Mutating a minibinder against a YukD family protein

The surface this binder covered was a patch of beta strands, bordered by a short helical turn and loops carrying acidic side chains. It belongs to a YukD family type VII secretion protein from Bacillota. All structures were predicted, and effects on binding were computed from them rather than measured.

Target sequence: MDERVLVEVYVPAAGKYLEILLPVQAQLRSLHIYVAQLLEQTWGLKENSLADCCWYLEQQDILPNFQLTVQEAGIRNGERIVLL

Starting binder, 93 residues: SLLRRALDLFIHVFRILARMVARAGDQELLDIYEEIESTIDQFRDVVDQVEEAVAEGAPESKIESLTEEAYSLARQIRDLIQRAVKLYERLMQ

Here is the predicted structure of the unmutated complex.
């Protein structure tokens, strides 16, 4: 059973966002690879243009450690993740 | 405005970076941090100029030029933040 949270991923450089379901047990490092590629493909961005972005959790006002899982980082439904 | 919201975002991140710099005690990270501070100051000044130009009814070409300068500074700030975070992660491995 794979619990998930619905988050909003906002990319200021593109001026766009997408709502994405994240498995709570997934590591942020692995998710970033997936999310970056998904957004690049969805928005027609240059390959790897988001690869070096870091995550800012706007409601929590933190830059989470990428080794944490979604659950360990305290990411819940409605979290707004800003890719910098 | 989008520019003012971006400024607020950068100031929040800057405060987080201050704690990272203090924890790491690394000169290269401190240098990046100081460059971020300087670039945010420039960005704030340009955002203020955009808002003033709009309020005074300045020509659209002037407003557009200032807005483009603001976007360029915002890109620089994001690049610097990315470099700082990557360096910090290496230092704290």
């Amino acid at each position: 059973m794979d619990e998930r949270v619905l988050v909003e991923v906002y990319v200021p450089a593109a001026g766009k966002y997408l709502e994405i379901l994240l498995p709570v047990q997934a590591q942020l490092r692995s998710l970033h690879i997936y999310v970056a590629q998904l957004l690049e493909q969805t928005w027609g961005l240059k390959e790897n243009s988001l690869a070096d972005c870091c995550w800012y959790l706007e409601q929590q006002d933190i830059l989470p450690n990428f080794q944490l899982t979604v659950q360990e980082a305290g990411i819940r439904n409605g979290e707004r993740i800003v890719l910098l | 405005s989008l520019l003012r919201r971006a400024l607020d975002l950068f100031i929040h991140v800057f405060r987080i970076l201050a704690r990272m710099v203090a924890r790491a005690g690394d000169q290269e990270l401190l240098d990046i941090y100081e460059e971020i501070e300087s670039t945010i100051d420039q960005f704030r000044d340009v955002v203020d100029q955009v808002e003033e130009a709009v309020a005074e009814g300045a020509p659209e070409s002037k407003i557009e030029s200032l807005t483009e300068e603001a976007y360029s500074l915002a890109r620089q700030i994001r690049d610097l933040i990315q470099r700082a975070v990557k360096l910090y992660e290496r230092l704290m491995q």

The binder met the target with helices 1 and 3. Each trial was made on the best design so far, which I call the parent.

1. Q82H changed a helix 3 glutamine that lay against target Leu84 and hydrogen bonded to its backbone. The prediction placed it level with the parent, so Gln82 stayed. The histidine made the same kinds of contact with target Asp52 instead, and binder Ala6 reached target Pro12. One backbone hydrogen bond may simply have paid for the other.

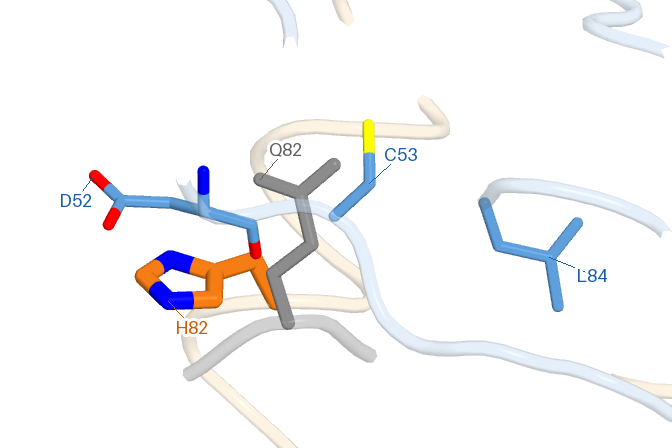
Q82H beside target Asp52, Cys53 and Leu84, with the old side chain gray, the new one orange and target residues blue. These views use one predicted model apiece and draw its polar contacts as dashes; some don't hold up in repeat predictions, and the text doesn't count them.

2. R5H/H12R altered helix 1, where Arg5 sat near the like charge of target Arg80 and His12 grazed target Tyr56 and Asp61. With this pair, predicted affinity rose, and it became the parent. His5 rested on target Tyr10 and hydrogen bonded to Glu58, while Arg12 lay on target Tyr56 and formed a salt bridge with Glu58. Binder Ala74 also met target Ala13. Moving the positive charge toward an acidic partner plausibly helped, though neither mutation was tested alone.

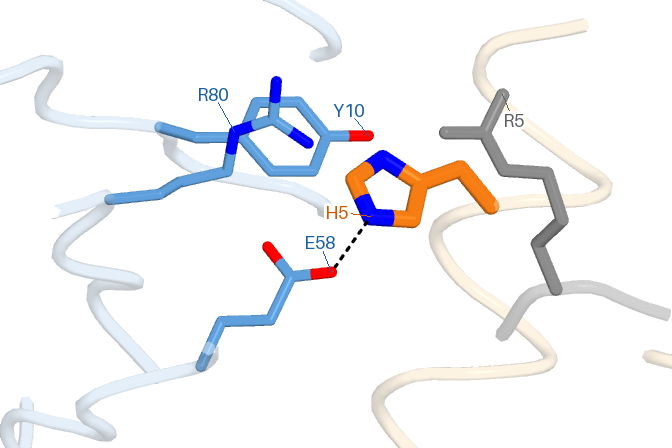
R5H with target Tyr10, Glu58 and Arg80.

3. R78W replaced a helix 3 arginine that leaned on target Ala13 and Leu84. Relative to the parent, it made a far poorer predicted binder and was dropped. The model gave no reliable bound arrangement, so a ring too bulky for the site is only a guess.

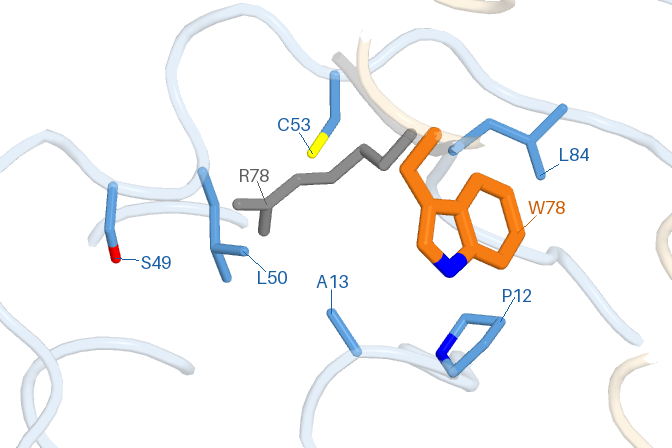
R78W with target Ala13, Cys53 and Leu84.

4. R78Q put glutamine in place of that same arginine, against target Ala13 and Leu84. The computed consequence was greatly strengthened binding, and the mutation was carried forward. Gln78 kept both contacts, while binder Arg12 lost its salt bridge to target Glu58. The contacts don't explain the gain, but a shorter, neutral side chain may be cheaper to tuck against nonpolar groups.

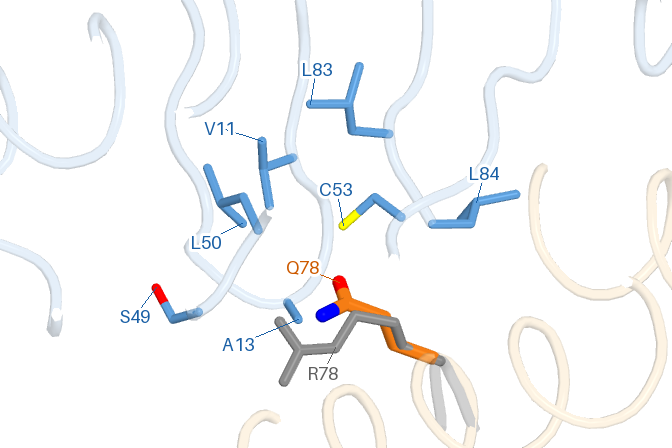
R78Q among target Val11, Ala13, Cys53 and Leu84.

5. R12F swapped out the helix 1 arginine resting on target Tyr56. Modelling placed it far below the parent, which was kept. Phe12 only brushed target Tyr56 and Asp61, although binder Ile16 gained contact with Asp61. Neighboring aromatic rings do not necessarily stack, and a flexible cation probably suited this acidic edge better.

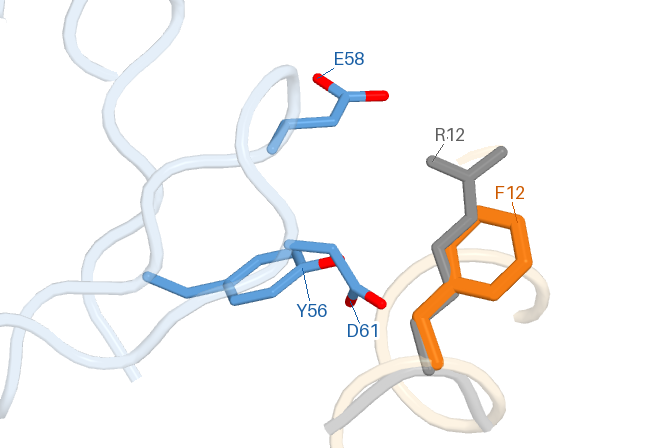
R12F near target Tyr56, Glu58 and Asp61.

6. F10R/R75L changed helix 1 Phe10, which covered target Pro12 and Leu84, and helix 3 Arg75, which touched target Ala13. With both, predicted affinity fell sharply, and the pair was discarded. Each new side chain hardly reached the old partners. Binder Leu2 lost its packing and backbone hydrogen bond with target Tyr10, and binder His5 its hydrogen bond to target Glu58. Binder Arg12 regained its salt bridge and Ile16 met target Asp61, suggesting that helix 1 had shifted.

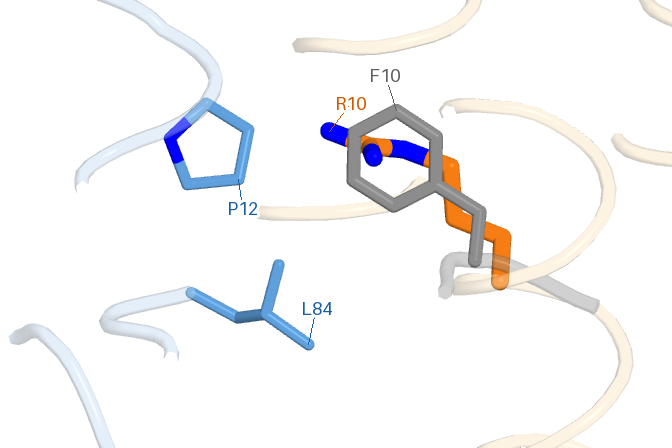
F10R beside target Pro12 and Leu84.

7. Q78M replaced the helix 3 glutamine seated on target Ala13 and Leu84. It made a poorer predicted binder than the parent, so Gln78 remained. Methionine kept target Leu84 but traded Ala13 for Cys53, and binder Leu2 stopped packing against target Tyr10. Since the two side chains are similar in size, the amide's shape or polarity may have mattered.

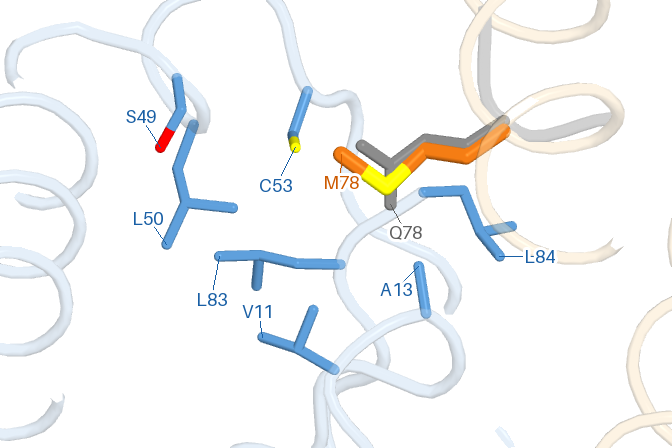
Q78M among target Ala13, Cys53, Leu83 and Leu84.

8. R12W/Q82K changed binder Arg12, on target Tyr56, and binder Gln82, which now touched target Asp52, Cys53 and Leu84 and retained its backbone hydrogen bond. The predicted consequence was severely weakened binding, and neither was kept. No dependable pose emerged. Given trial 5, the aromatic at position 12 is a suspect, but the lysine cannot be cleared.

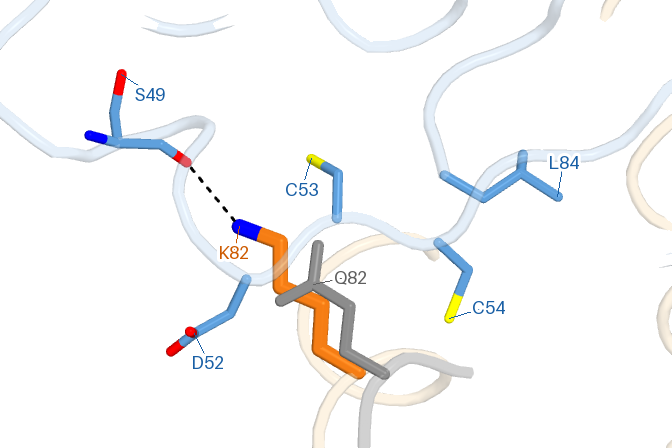
Q82K with target Asp52, Cys53 and Leu84.

9. L9P/K86E replaced helix 1 Leu9, nestled among target Tyr10, Tyr56, Glu58 and Val82, and helix 3 Lys86, salt bridged to target Asp52. The calculation put the pair below the parent, and it was set aside. Pro9 held only Tyr56 and Val82, and Glu86 had no lasting partner. Target Glu58 lost its hydrogen bond with binder His5 and had binder Asp8 close by, although binder Ala6 and Gln78 gained contacts. Proline's strain on a helix and the reversed charge could both have contributed.

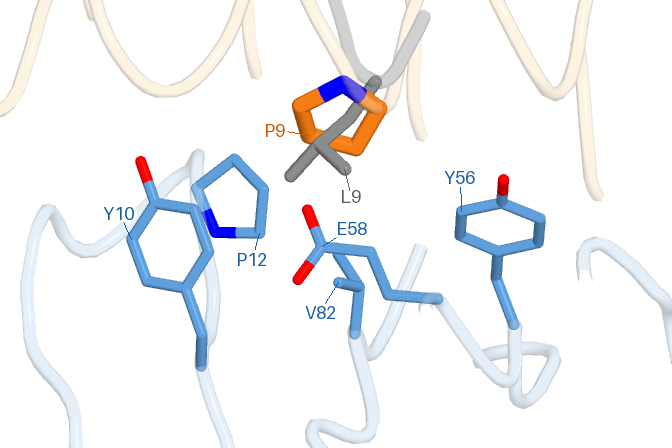
L9P among target Tyr10, Tyr56, Glu58 and Val82.

10. R75F/Q78I made two helix 3 positions hydrophobic. Both had touched target Ala13, and Gln78 also target Leu84. With these mutations, modelled affinity dropped steeply, and the parent stood. Phe75 stayed on Ala13, but Ile78 held only Leu84. As in trial 6, binder Leu2 left target Tyr10 and binder His5 lost its hydrogen bond while the Arg12 salt bridge returned. Changes on one helix apparently unsettled the other.

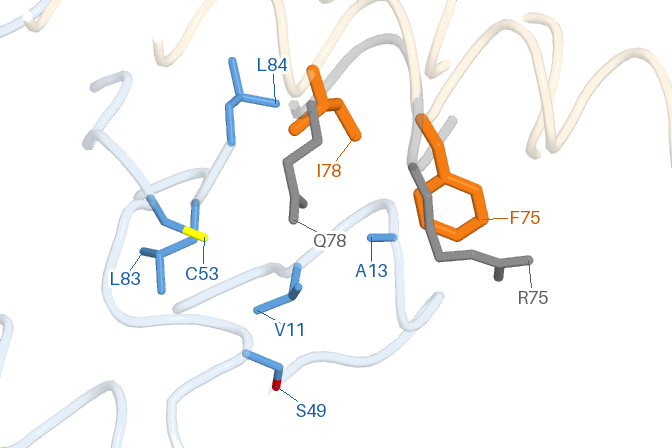
R75F/Q78I with target Ala13, Cys53 and Leu84.

11. Q82E turned an amide into an acid where helix 3 met target Asp52, Cys53 and Leu84. It made the design a much poorer predicted binder and was rejected. Glu82 touched only Asp52, setting two negative charges together, and the hydrogen bond to the Leu84 backbone vanished. With the shape nearly unchanged, repulsion and the loss of a hydrogen bond donor are the likely causes.

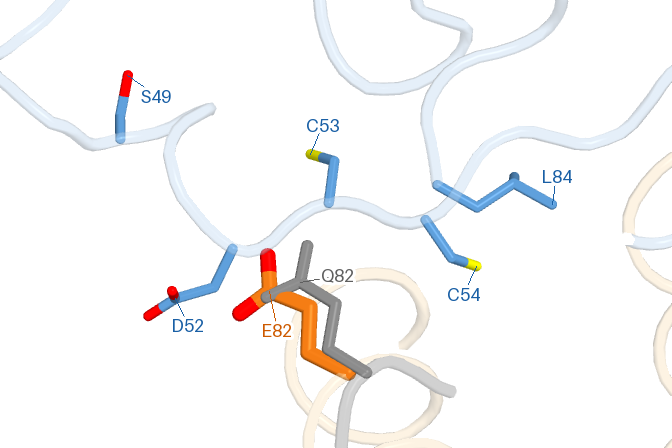
Q82E beside target Asp52, Cys53 and Leu84.

12. L9I exchanged the helix 1 leucine among target Tyr10, Tyr56, Glu58 and Val82 for its isomer. The computed consequence was strengthened binding, and this became the parent. Ile9 had the same partners, and the only other change brought binder Asp8 near the like charge of target Glu58. That does not account for the gain; perhaps the different branching fitted more snugly.

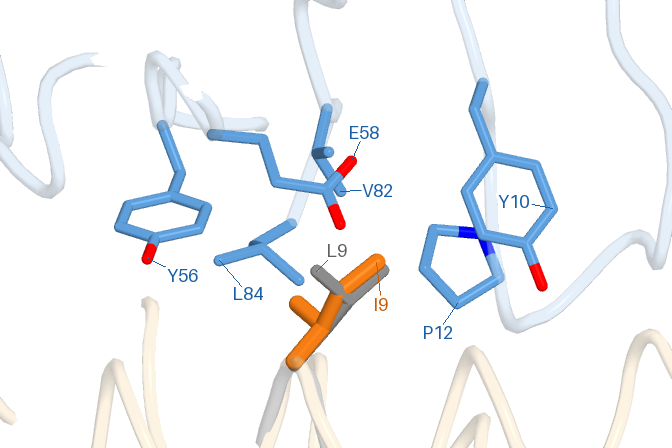
L9I among target Tyr10, Tyr56, Glu58 and Val82.

13. Y71N/A74Y moved a tyrosine along helix 3, where Tyr71 lay over target Gly15 and Ala74 touched target Ala13. The prediction ranked it below the parent, so it went no further. Asn71 made no steady contact, whereas Tyr74 met target Pro12 and Ala13 and hydrogen bonded to the Ala13 backbone. Binder Ile9 and Ile16 also gained contacts, but Leu2 came away from target Tyr10. The losses at target Gly15 and Tyr10 seemingly outweighed these additions.

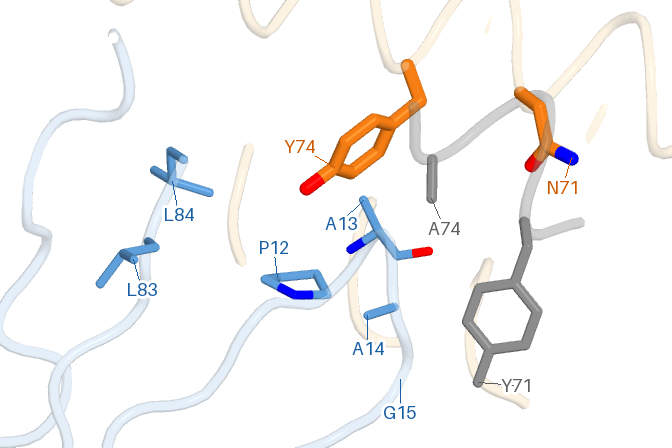
Y71N/A74Y near target Pro12, Ala13 and Gly15.

14. E52R reversed a charge on binder helix 2, at a residue with no persistent target contact. Predicted affinity stayed where it was, and the parent was retained. Arg52 found no partner either, presumably because it lay outside the interface.

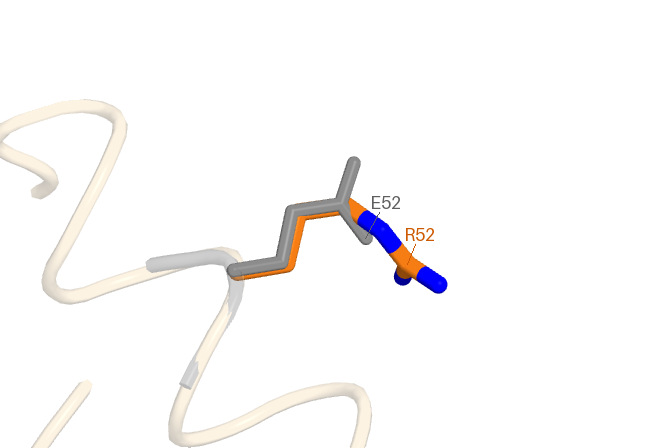
E52R, with no target residue near enough to draw.

15. R12V/I16S shortened two helix 1 side chains. Arg12 by now only skimmed target Tyr56, Glu58 and Asp61, while Ile16 sat against target Tyr56, Ile62 and Leu63. The pair made a far poorer predicted binder and was abandoned. Val12 made only glancing contact, Ser16 had none that lasted, and binder Leu2 lost its packing on target Tyr10. Uncovering the hydrophobic patch beneath Ile16 probably hurt, though losing Arg12 may have too.

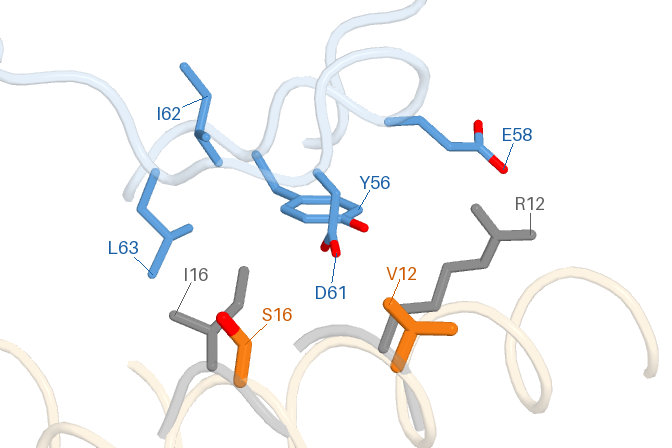
R12V/I16S with target Tyr56, Asp61, Ile62 and Leu63.

16. H5N/I16E replaced binder His5, which touched target Tyr10 and hydrogen bonded to Glu58, and binder Ile16, on target Tyr56, Ile62 and Leu63. The modelled consequence was weakened binding, leaving the parent in place. Asn5 scarcely reached its partners, and Glu16 sat near the negative charge of target Asp61. Lost packing and repulsion are both plausible causes.

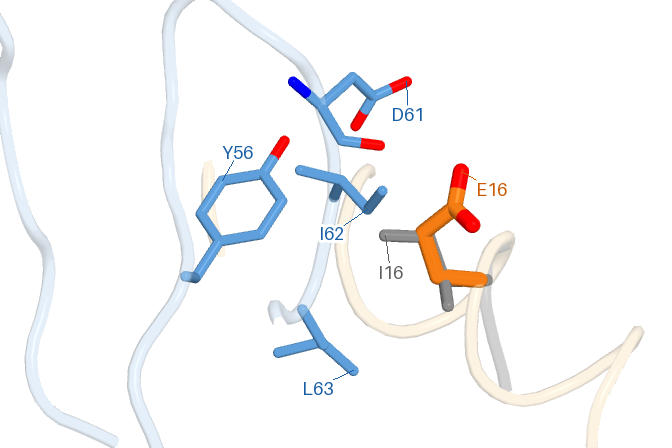
I16E near target Tyr56, Asp61, Ile62 and Leu63.

17. K86R changed the helix 3 lysine that lay against target Asp52 in a salt bridge. The calculation placed it level with the parent, so Lys86 stayed. Arg86 only grazed Asp52, which suggests that a nearby positive charge sufficed or that this bridge added little.

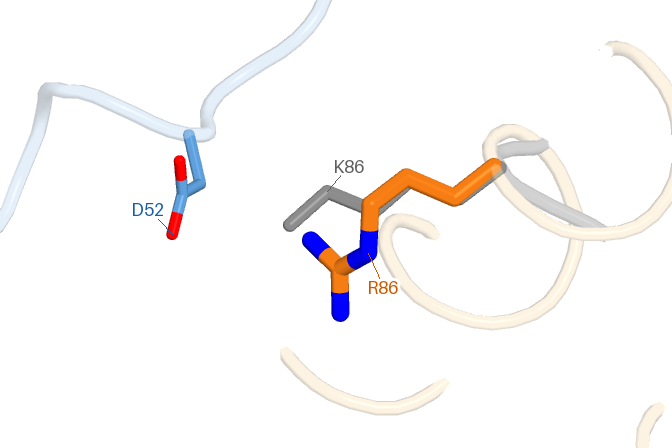
K86R beside target Asp52.

The best design overall came from trial 12. It carried R5H/L9I/H12R/R78Q and was predicted to bind far better than the start.

Final binder: SLLRHALDIFIRVFRILARMVARAGDQELLDIYEEIESTIDQFRDVVDQVEEAVAEGAPESKIESLTEEAYSLARQIQDLIQRAVKLYERLMQ

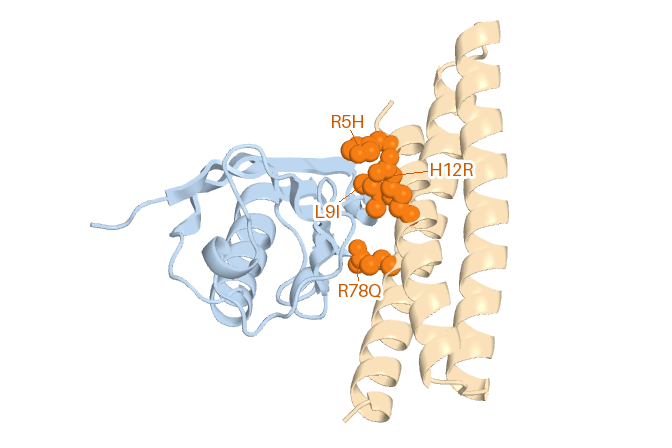
The final complex, with the target pale blue, the binder pale orange and the side chains of R5H/L9I/H12R/R78Q as orange spheres.

On helix 1, the predictions favored hydrophobic cover for the target's strands: binder Leu2 on target Tyr10, Ile9 among target Tyr10, Tyr56 and Val82, Phe10 and Val13 on target Leu84, and Ile16 on target Tyr56, Ile62 and Leu63. Beside these, they favored histidine at binder position 5, hydrogen bonded to target Glu58, and arginine at 12, even without its salt bridge. Binder Leu2 and Val13 were never mutated, and several other positions changed only in pairs, so their individual worth is less certain.

On helix 3, the clearest predicted preference was for neutral, medium-sized glutamine at 78, against target Ala13 and Leu84. Position 82 suited an uncharged hydrogen bond donor, and 86 accepted lysine or arginine near target Asp52, while binder Tyr71, Ala74 and Arg75 covered target Gly15 and Ala13. The predictions argued against an acid at binder position 82, an aromatic at 12, and bulky or hydrophobic replacements at 78. With less certainty, they also disfavored proline at 9, polar residues at 10 or 16, and an acid at 86.